Mutations in a minibinder against an MPN domain-containing protein

The target is the MPN domain-containing protein from Paraglaciecola agarilytica.

Target sequence: MFSEQEQRTIDKAIEIIESKARKNALTFNYRSELCKFLQMKLAHHTREVFSVIYLNVHNEMLNYEEVFLGTVSHASVHPREIAKKALDCGAESVILAHNHPSGSLQVSASDECVTENIQSALRTLDIGVQDHIIVSHRGTTSFVDLNLL

Starting binder sequence: SVAETVEIIELILAVAQLLLAGYPRLKRELTRAVNRAIRATRAGDLGALRRGSREAVRTFREARRELRPQADSLERLQRTFQFTVNQFELAESQ

Backbone model:
Amino acid sequence: MFSEQEQRTIDKAIEIIESKARKNALTFNYRSELCKFLQMKLAHHTREVFSVIYLNVHNEMLNYEEVFLGTVSHASVHPREIAKKALDCGAESVILAHNHPSGSLQVSASDECVTENIQSALRTLDIGVQDHIIVSHRGTTSFVDLNLL
Amino acid sequence: SVAETVEIIELILAVAQLLLAGYPRLKRELTRAVNRAIRATRAGDLGALRRGSREAVRTFREARRELRPQADSLERLQRTFQFTVNQFELAESQ
């Protein structure tokens, strides 16, 4: 059992370690940084890929995951798995993304449905969905810009 | 970088070993798992890193259950470890 003074010293050491770990974190404070990252991760895929960026309160990326989609759009995206991962890494919010290999930037009803399902699941955990970004070789589309979030 | 990642993980291990001084089996298990993650980091072996990290996280979780007064401190170390490994994996992929 540590004394109160010893515990304060331990807590300070942990604070220092946390600060060092966050020094070079990828941070998404601006749309252009986010879109550049997502273009790098998604634009090369020849199949539809759905991805999730997990963020802390400082918009630092805690994790990034990809799920390959089959012919049934978004059927492989499970809000329960996103919620589990968000809790595991301590995320305060997420950004959703996927690519269209065709080059289309159009939002489908399926895209809206999966976004609503994820948002609903995460809302009960006080975890926000910041945006959903569609990526293609032609550029990006933002759900927020279209007032869909 | 490899060097920065290893430095942070080594600092995490040092504080965890201090907290686990009265629990030599858990201290030994965590040390083994974290050292596997360090070696994988140095080798650039992301598969081994992911496996070693899962072992370390399991041992952190056991330690949190066994050392209730230090559960918050151990959780902070575990989350920082996972964050550090994830940042390295993201930087090294592609």
């Amino acid at each position: 059992m540590f004394s109160e003074q010893e515990q304060r010293t331990i807590d300070k050491a942990i604070e220092i370690i946390e600060s060092k770990a966050r020094k070079n974190a990828l941070t998404f404070n601006y749309r252009s940084e986010l879109c550049k990252f997502l273009q790098m991760k998604l634009a090369h895929h020849t199949r539809e890929v759905f991805s999730v960026i997990y963020l802390n309160v400082h918009n630092e990326m805690l994790n990034y995951e990809e799920v390959f989609l089959g012919t049934v759009s978004h059927a492989s995206v499970h809000p329960r798995e996103i919620a589990k991962k968000a809790l595991d890494c301590g995320a305060e919010s997420v950004i959703l993304a996927h690519n269209h290999p065709s080059g289309s930037l159009q939002v489908s009803a399926s895209d809206e449905c999966v976004t609503e399902n994820i948002q609903s699941a995460l809302r009960t955990l006080d975890i926000g969905v910041q945006d959903h970004i569609i990526v293609s070789h032609r550029g990006t589309t933002s759900f927020v810009d279209l007032n869909l979030l | 970088s490899v060097a920065e990642t290893v430095e942070i993980i080594e600092l995490i291990l040092a504080v965890a070993q201090l907290l686990l001084a009265g629990y030599p089996r858990l201290k030994r298990e965590l040390t083994r798992a974290v050292n596997r993650a360090i070696r994988a980091t140095r080798a650039g072996d992301l598969g081994a890193l992911r496996r070693g990290s899962r072992e370390a996280v399991r041992t952190f979780r056991e330690a949190r259950r066994e050392l209730r007064p230090q559960a918050d401190s151990l959780e902070r170390l575990q989350r920082t470890f996972q964050f550090t490994v994830n940042q390295f994996e993201l930087a090294e992929s592609q």

All structures and outcomes here are computed predictions, and none has been tested by experiment.

1. What happens to binding if R79E is introduced into the starting binder? Predicted binding increases, and this candidate becomes the parent, the design on which further mutations are made. R79, in binder helix 4, only grazes target L87 through G90, and E79 has no steady target contact. Binder N86 moves its hydrogen bond from the backbone of target L62 to that of C89, and binder E4 loses its bond to target N24. These contacts do not explain the gain.

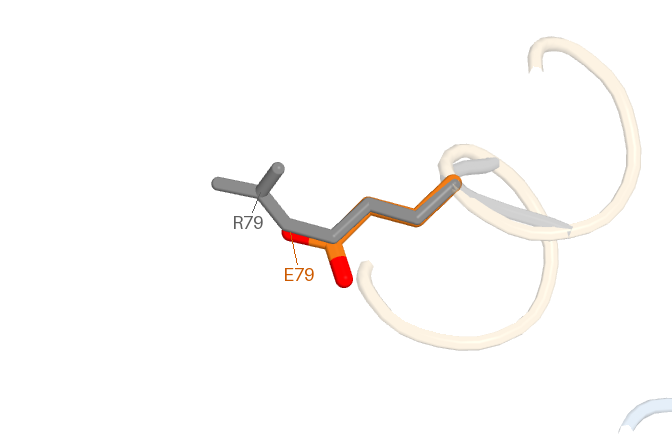
R79E, with the old binder laid onto the new pose, the old side chain gray and the new one orange; target residues, blue in close-ups, are too distant to be drawn here. Only one of the repeated predictions is pictured each time, with dashes for its possible hydrogen bonds; the description keeps to bonds found in a majority of the models.

2. Would you expect L18E with F83H to help the binder engage the target? No, the pair should hinder engagement, and the parent stays. In helix 1, L18 rests against target F2 and I10, whereas E18 only brushes F2. In helix 4, F83 lies against target A21, R22, A25, E60 and L62, and H83 exchanges that packing for a hydrogen bond to E60. Both mutations put polar groups beside largely nonpolar surfaces, so either could cause the loss.

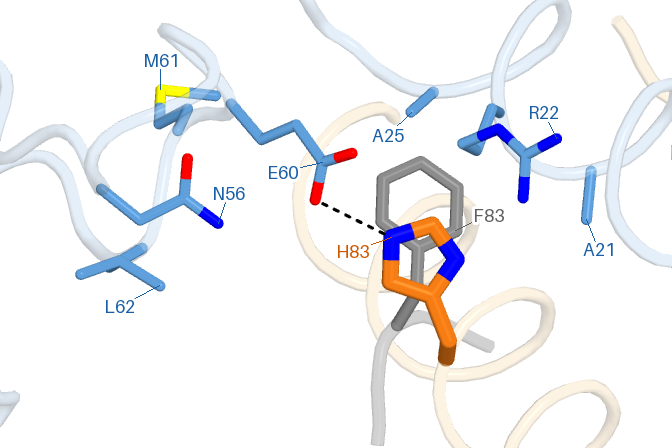
F83H among target residues including A21, R22, A25, E60 and L62.

3. True or false: the V15H, L77A candidate would outperform the parent in binding the target. False, it is predicted to fall far short, and it is dropped. V15 in helix 1 lightly touches target I10, A13, I14 and I17, while L77 in helix 4 packs against I14. The candidate cannot be placed on the target with confidence, so its contacts are unknown. Histidine may crowd this hydrophobic patch, alanine may leave a gap, or both.

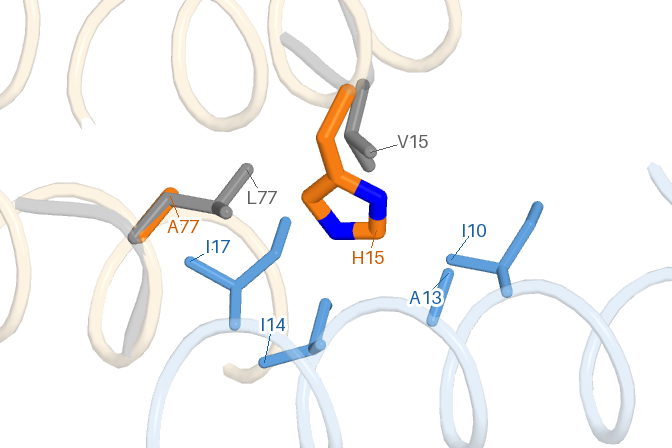
V15H and L77A laid onto the parent's pose, with target I10, A13, I14 and I17.

4. In short, what is the expected effect of L90A on binding? It is expected to enhance binding greatly, and it is carried forward. L90 in helix 4 lies against target M61 and N63. A90 keeps M61, meets F37 and hydrogen bonds through its backbone to target K41. Binder N86 regains its bond to the backbone of target L62, and binder Q87 gains one to the backbone of target L26. The smaller side chain probably lets this end of the helix settle closer.

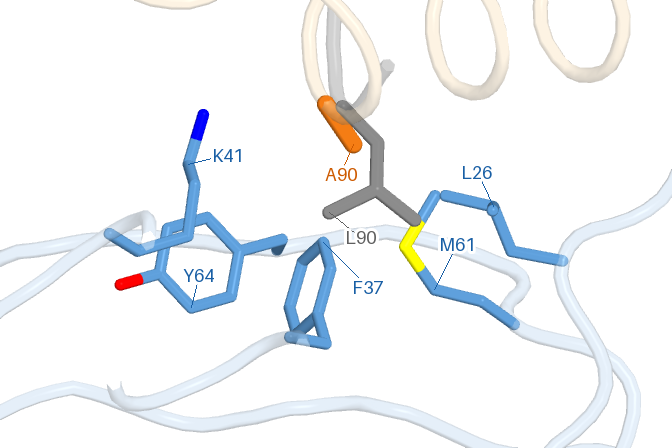
L90A, with the old binder laid onto the new pose, beside target L26, F37, K41, M61 and Y64.

5. What is the net effect on binding when the parent takes T5Y and Q87N? A net gain is predicted, and both mutations join the parent. T5 in helix 1 has no lasting target contact, but Y5 lies against target N24 and hydrogen bonds to its backbone; binder E4 and I8 now touch N24 too. In helix 4, N87 does what Q87 does, packing against target A25 and bonding to the backbones of L26 and M61. Tyrosine's longer reach and a better fit of the shorter amide are both possible causes, and the pair does not separate them.

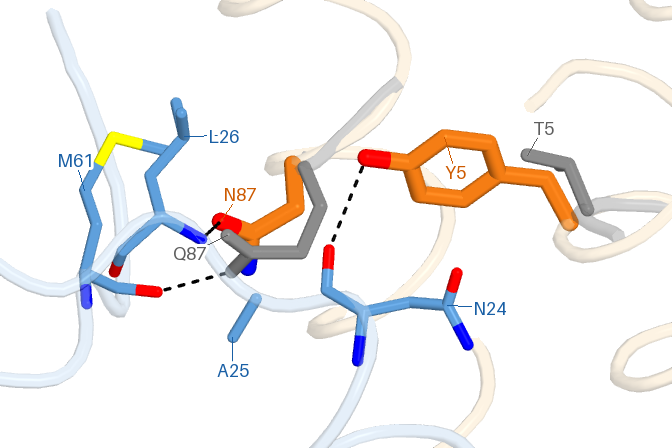
Q87N and T5Y with target N24, A25, L26 and M61.

6. If R76Y is introduced, what happens to binding? Predicted binding decreases sharply, so the parent keeps R76. This helix 4 arginine lies against target I14 and forms a salt bridge with target E18. Tyrosine preserves the I14 contact but has no charge to pair with E18. Binder E4 and I8 also leave target N24, while binder L46 and R50 reach target M40 and H44. The missing salt bridge is a likely cause of the loss.

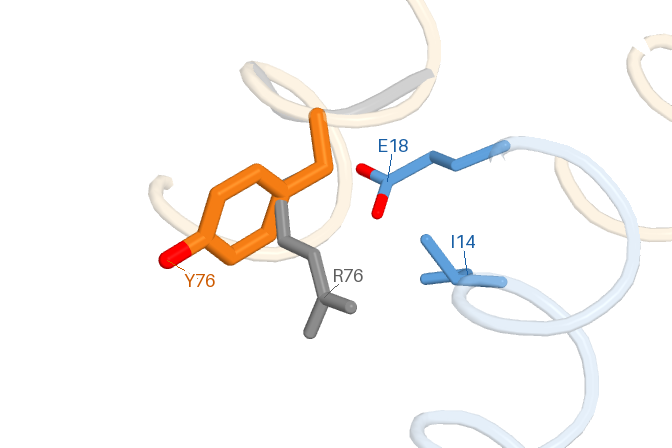
R76Y, with the old binder laid onto the new pose, beside target I14 and E18.

7. Would you expect R76W with S93E to help the binder engage the target? No, they should hinder engagement severely, and neither is kept. Tryptophan cannot replace the salt bridge from binder R76 to target E18, and S93, in the binder's tail, only skims target M40 in the parent. No reliable pose emerges for the candidate. The R76Y result casts suspicion on position 76, though the added glutamate may contribute.

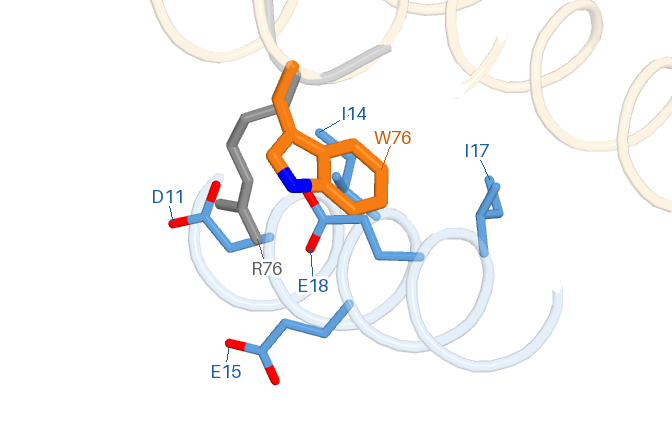
R76W laid onto the parent's pose, with target D11, I14, E15, I17 and E18.

8. True or false: a candidate with N87K and E92Y would bind better than the parent. False, it is predicted to bind far worse, and the parent stands. Binder K87 only brushes target N24 and A25, without the bonds that N87 makes to the backbones of L26 and M61. Binder Y5 also loses its hold on target N24. Position 92, in the binder's tail, has no steady contact before or after. Lysine probably cannot stand in for an amide that both donates and accepts hydrogen bonds, although the two mutations are not separated.

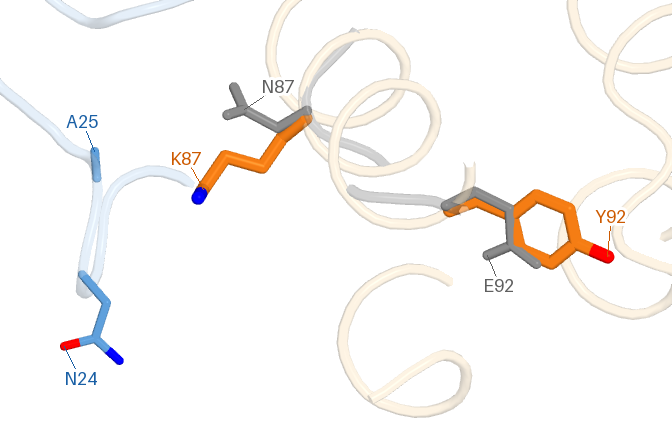
N87K and E92Y, with the old binder laid onto the new pose, and target N24 and A25.

9. Briefly, what effect is E89M expected to have on binding? It is expected to have essentially none, and the parent keeps E89. Glutamate and methionine alike only graze target K41 from this spot in helix 4. The side chain seems too peripheral for the loss of its charge to matter.

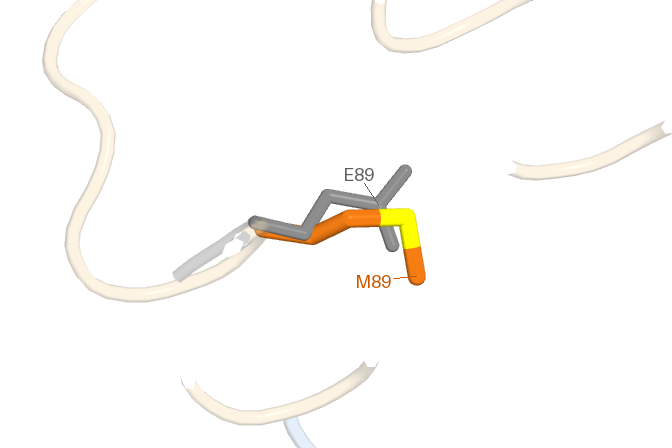
E89M, with no target residue near enough to be drawn.

10. What is the net effect on binding of altering the parent by Q70E? No appreciable net effect is predicted, and Q70 stays. From the loop before helix 4, Q70 hydrogen bonds to target Q7, while E70 rests against target F2 instead. The two contacts may be of similar worth, or neither may count for much.

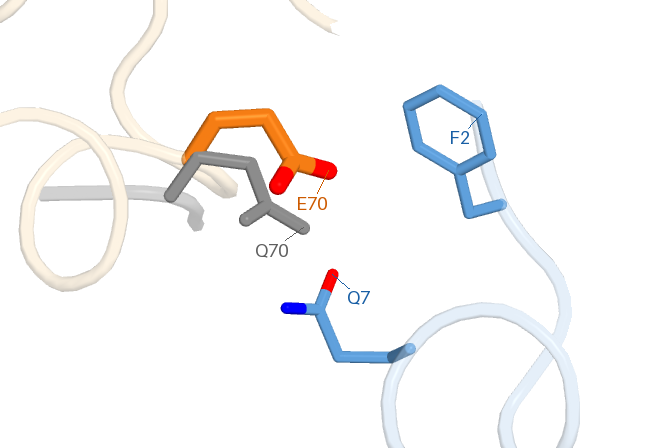
Q70E with target F2 and Q7.

11. What happens to binding when V15Y and R76L go in together? Predicted binding drops steeply, and the parent is unchanged. The candidate has no trustworthy pose from which to read contacts. Tyrosine may be too large for the space that binder V15 occupies near target I10, A13, I14 and I17, and leucine at binder position 76 cannot form a salt bridge with target E18. Either could be responsible.

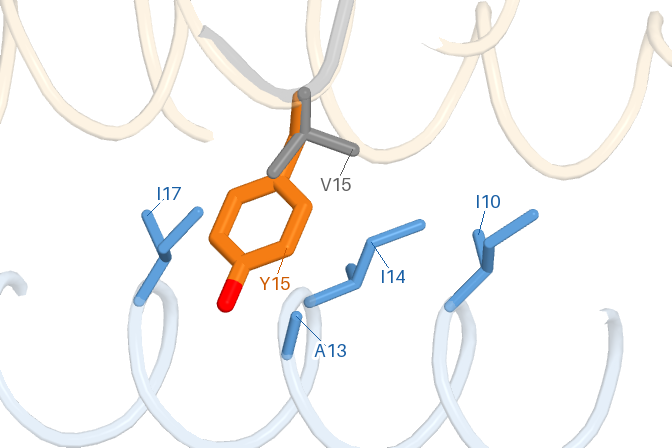
V15Y laid onto the parent's pose, with target I10, A13, I14 and I17.

12. Would you expect E4S with A90M to improve engagement of the target? No, they should hinder it, and both are set aside. In helix 1, E4 packs against target N24, whereas S4 hydrogen bonds to it, and binder I8 loses touch with it. Binder M90 reaches target L26, M61 and Y64 but lacks alanine's contact with F37 and its backbone bond to K41. This fits the idea from L90A that bulk here holds the helix away, though E4S may share the blame.

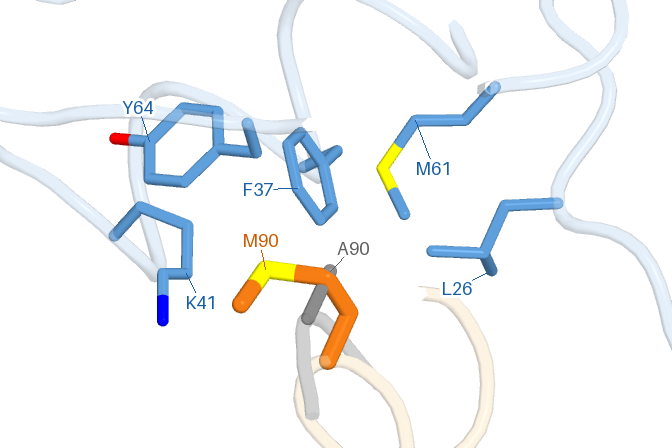
A90M with target L26, F37, K41, M61 and Y64.

13. True or false: the P69T, N86A candidate would surpass the parent in binding. False, its predicted binding is much weaker, and it is discarded. P69, in the loop before helix 4, touches target M1, while T69 makes no steady contact. Binder N86 bonds to the backbone of target L62 and lies against N63, whereas A86 only skims M61, L62 and N63. A methyl group cannot make that bond, and removing proline may loosen the loop, so both mutations could cost something.

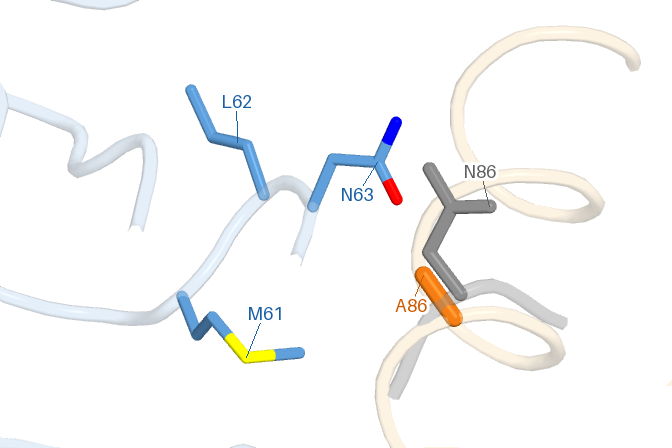
N86A with target M61, L62 and N63.

14. How is N87D expected to affect binding? It is expected to diminish binding greatly, so N87 stays. Aspartate has nearly the shape of asparagine, yet it keeps none of the contacts with target A25, L26 and M61. Binder E4 and Y5 also let go of target N24, and a new bond from binder T80 to target R22 does not compensate. The site probably needs a neutral amide: a carboxylate cannot donate a hydrogen bond to a backbone carbonyl and is costly to bury.

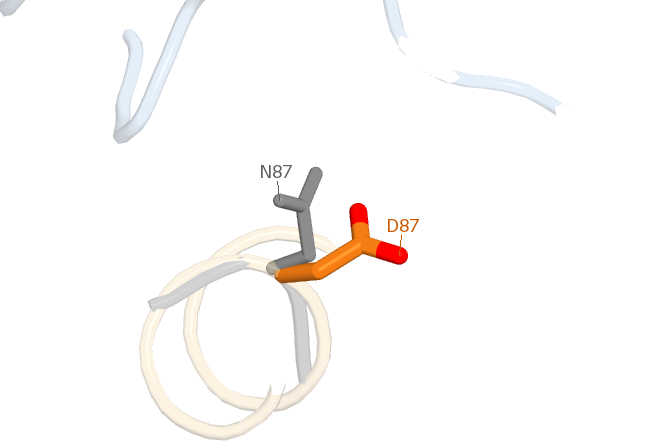
N87D, with the old binder laid onto the new pose and no target residue near enough to be drawn.

15. What is the net effect on binding when the parent receives both L11I and N87D? A large net loss is predicted, and neither is carried forward. L11 in helix 1 lies against target I17 and K20, while I11 reaches only I17. Binder D87 again finds no steady partner, and the pose shifts, with binder E79 bonding to target H58 and binder Y5 leaving target N24. Since N87D alone gives a large loss, this says little about L11I beyond its failure to rescue it.

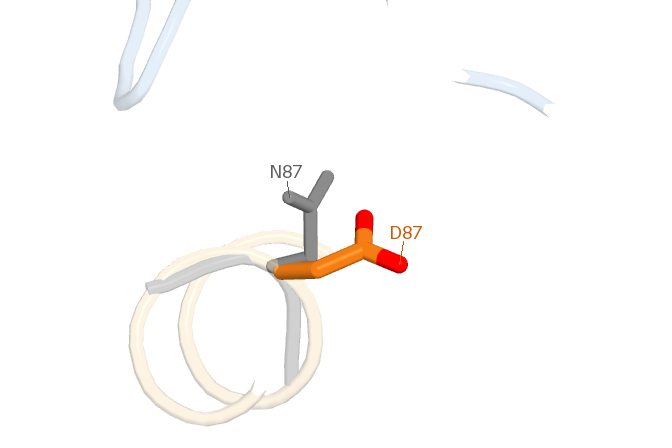
N87D in the candidate that also carries L11I, with the old binder laid onto the new pose and no target residue close enough to show.

16. Suppose A90R is introduced: what happens to binding? Predicted binding decreases greatly, and the parent keeps A90. Arginine lies against target L26, F28, E33 and F37, bonds to the backbone of T27 and forms a salt bridge with E33. However, it gives up alanine's contacts with target M61 and K41, and binder E4 and I8 leave target N24. Like leucine and methionine, it probably keeps helix 4 from seating closely, a cost that its new contacts do not repay.

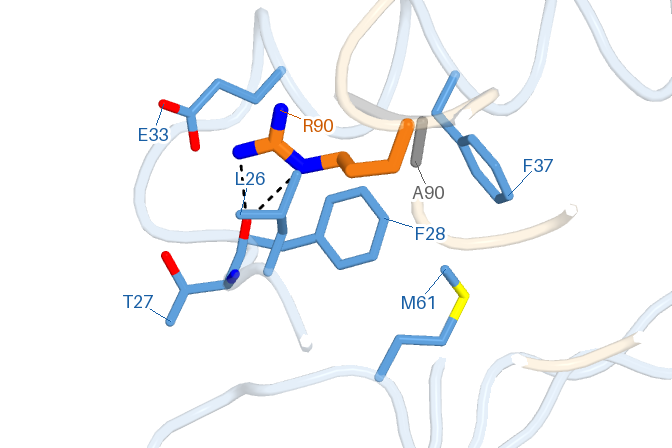
A90R, with the old binder laid onto the new pose, beside target L26, T27, F28, E33, F37 and M61.

17. Would you expect A91V to help the binder engage the target? No, predicted engagement seems unaffected, and A91 stays. In helix 4, A91 only brushes target L26, while V91 packs against it. Binder V15 and F83 also gain contacts with target I17 and M61, respectively. The contacts do not explain why the extra packing brings no clear benefit.

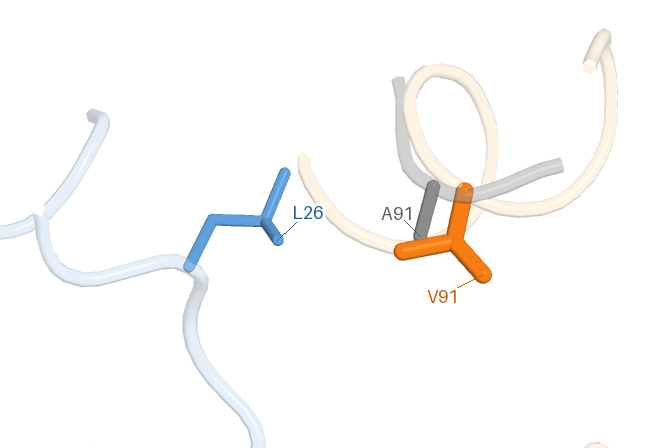
A91V with target L26.

The best design overall is candidate 5, which carries T5Y, R79E, Q87N and L90A. It is predicted to bind far better than the starting binder, and its interface is modelled with confidence.

Final binder sequence: SVAEYVEIIELILAVAQLLLAGYPRLKRELTRAVNRAIRATRAGDLGALRRGSREAVRTFREARRELRPQADSLERLQETFQFTVNNFEAAESQ

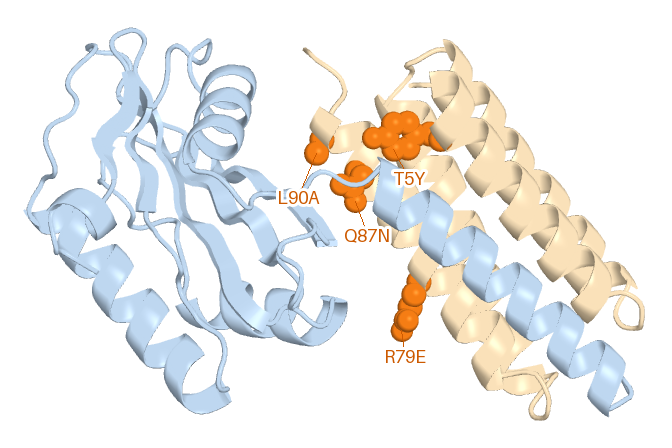
The whole final complex, with the target pale blue, the binder pale orange and the side chains that differ from the start as orange spheres.

What does this target want from a binder? The predictions favor nonpolar side chains along target F2, I10, I14, I17 and A21, supplied by binder I8, L11, I12, L18, L19, L77 and F83. Beside this strip, binder E7 pairs with target K20 and binder R76 with target E18, and every candidate lacking that arginine fares far worse. The predictions also favor neutral amides at binder positions 86 and 87, bonding to the target backbone at L62, L26 and M61, and a small residue at binder position 90, beside target F37, K41 and M61. Binder Y5 adds contact with target N24, though its own contribution is not isolated, and binder E79 is favored over arginine for no evident reason.

The predictions argue against charge at binder position 87, bulk at 90 and uncharged replacements at 76. With less certainty, because the evidence comes from paired mutations, they also disfavor large rings at 15, polar residues at 18 and 83, and alanine at 77 or 86.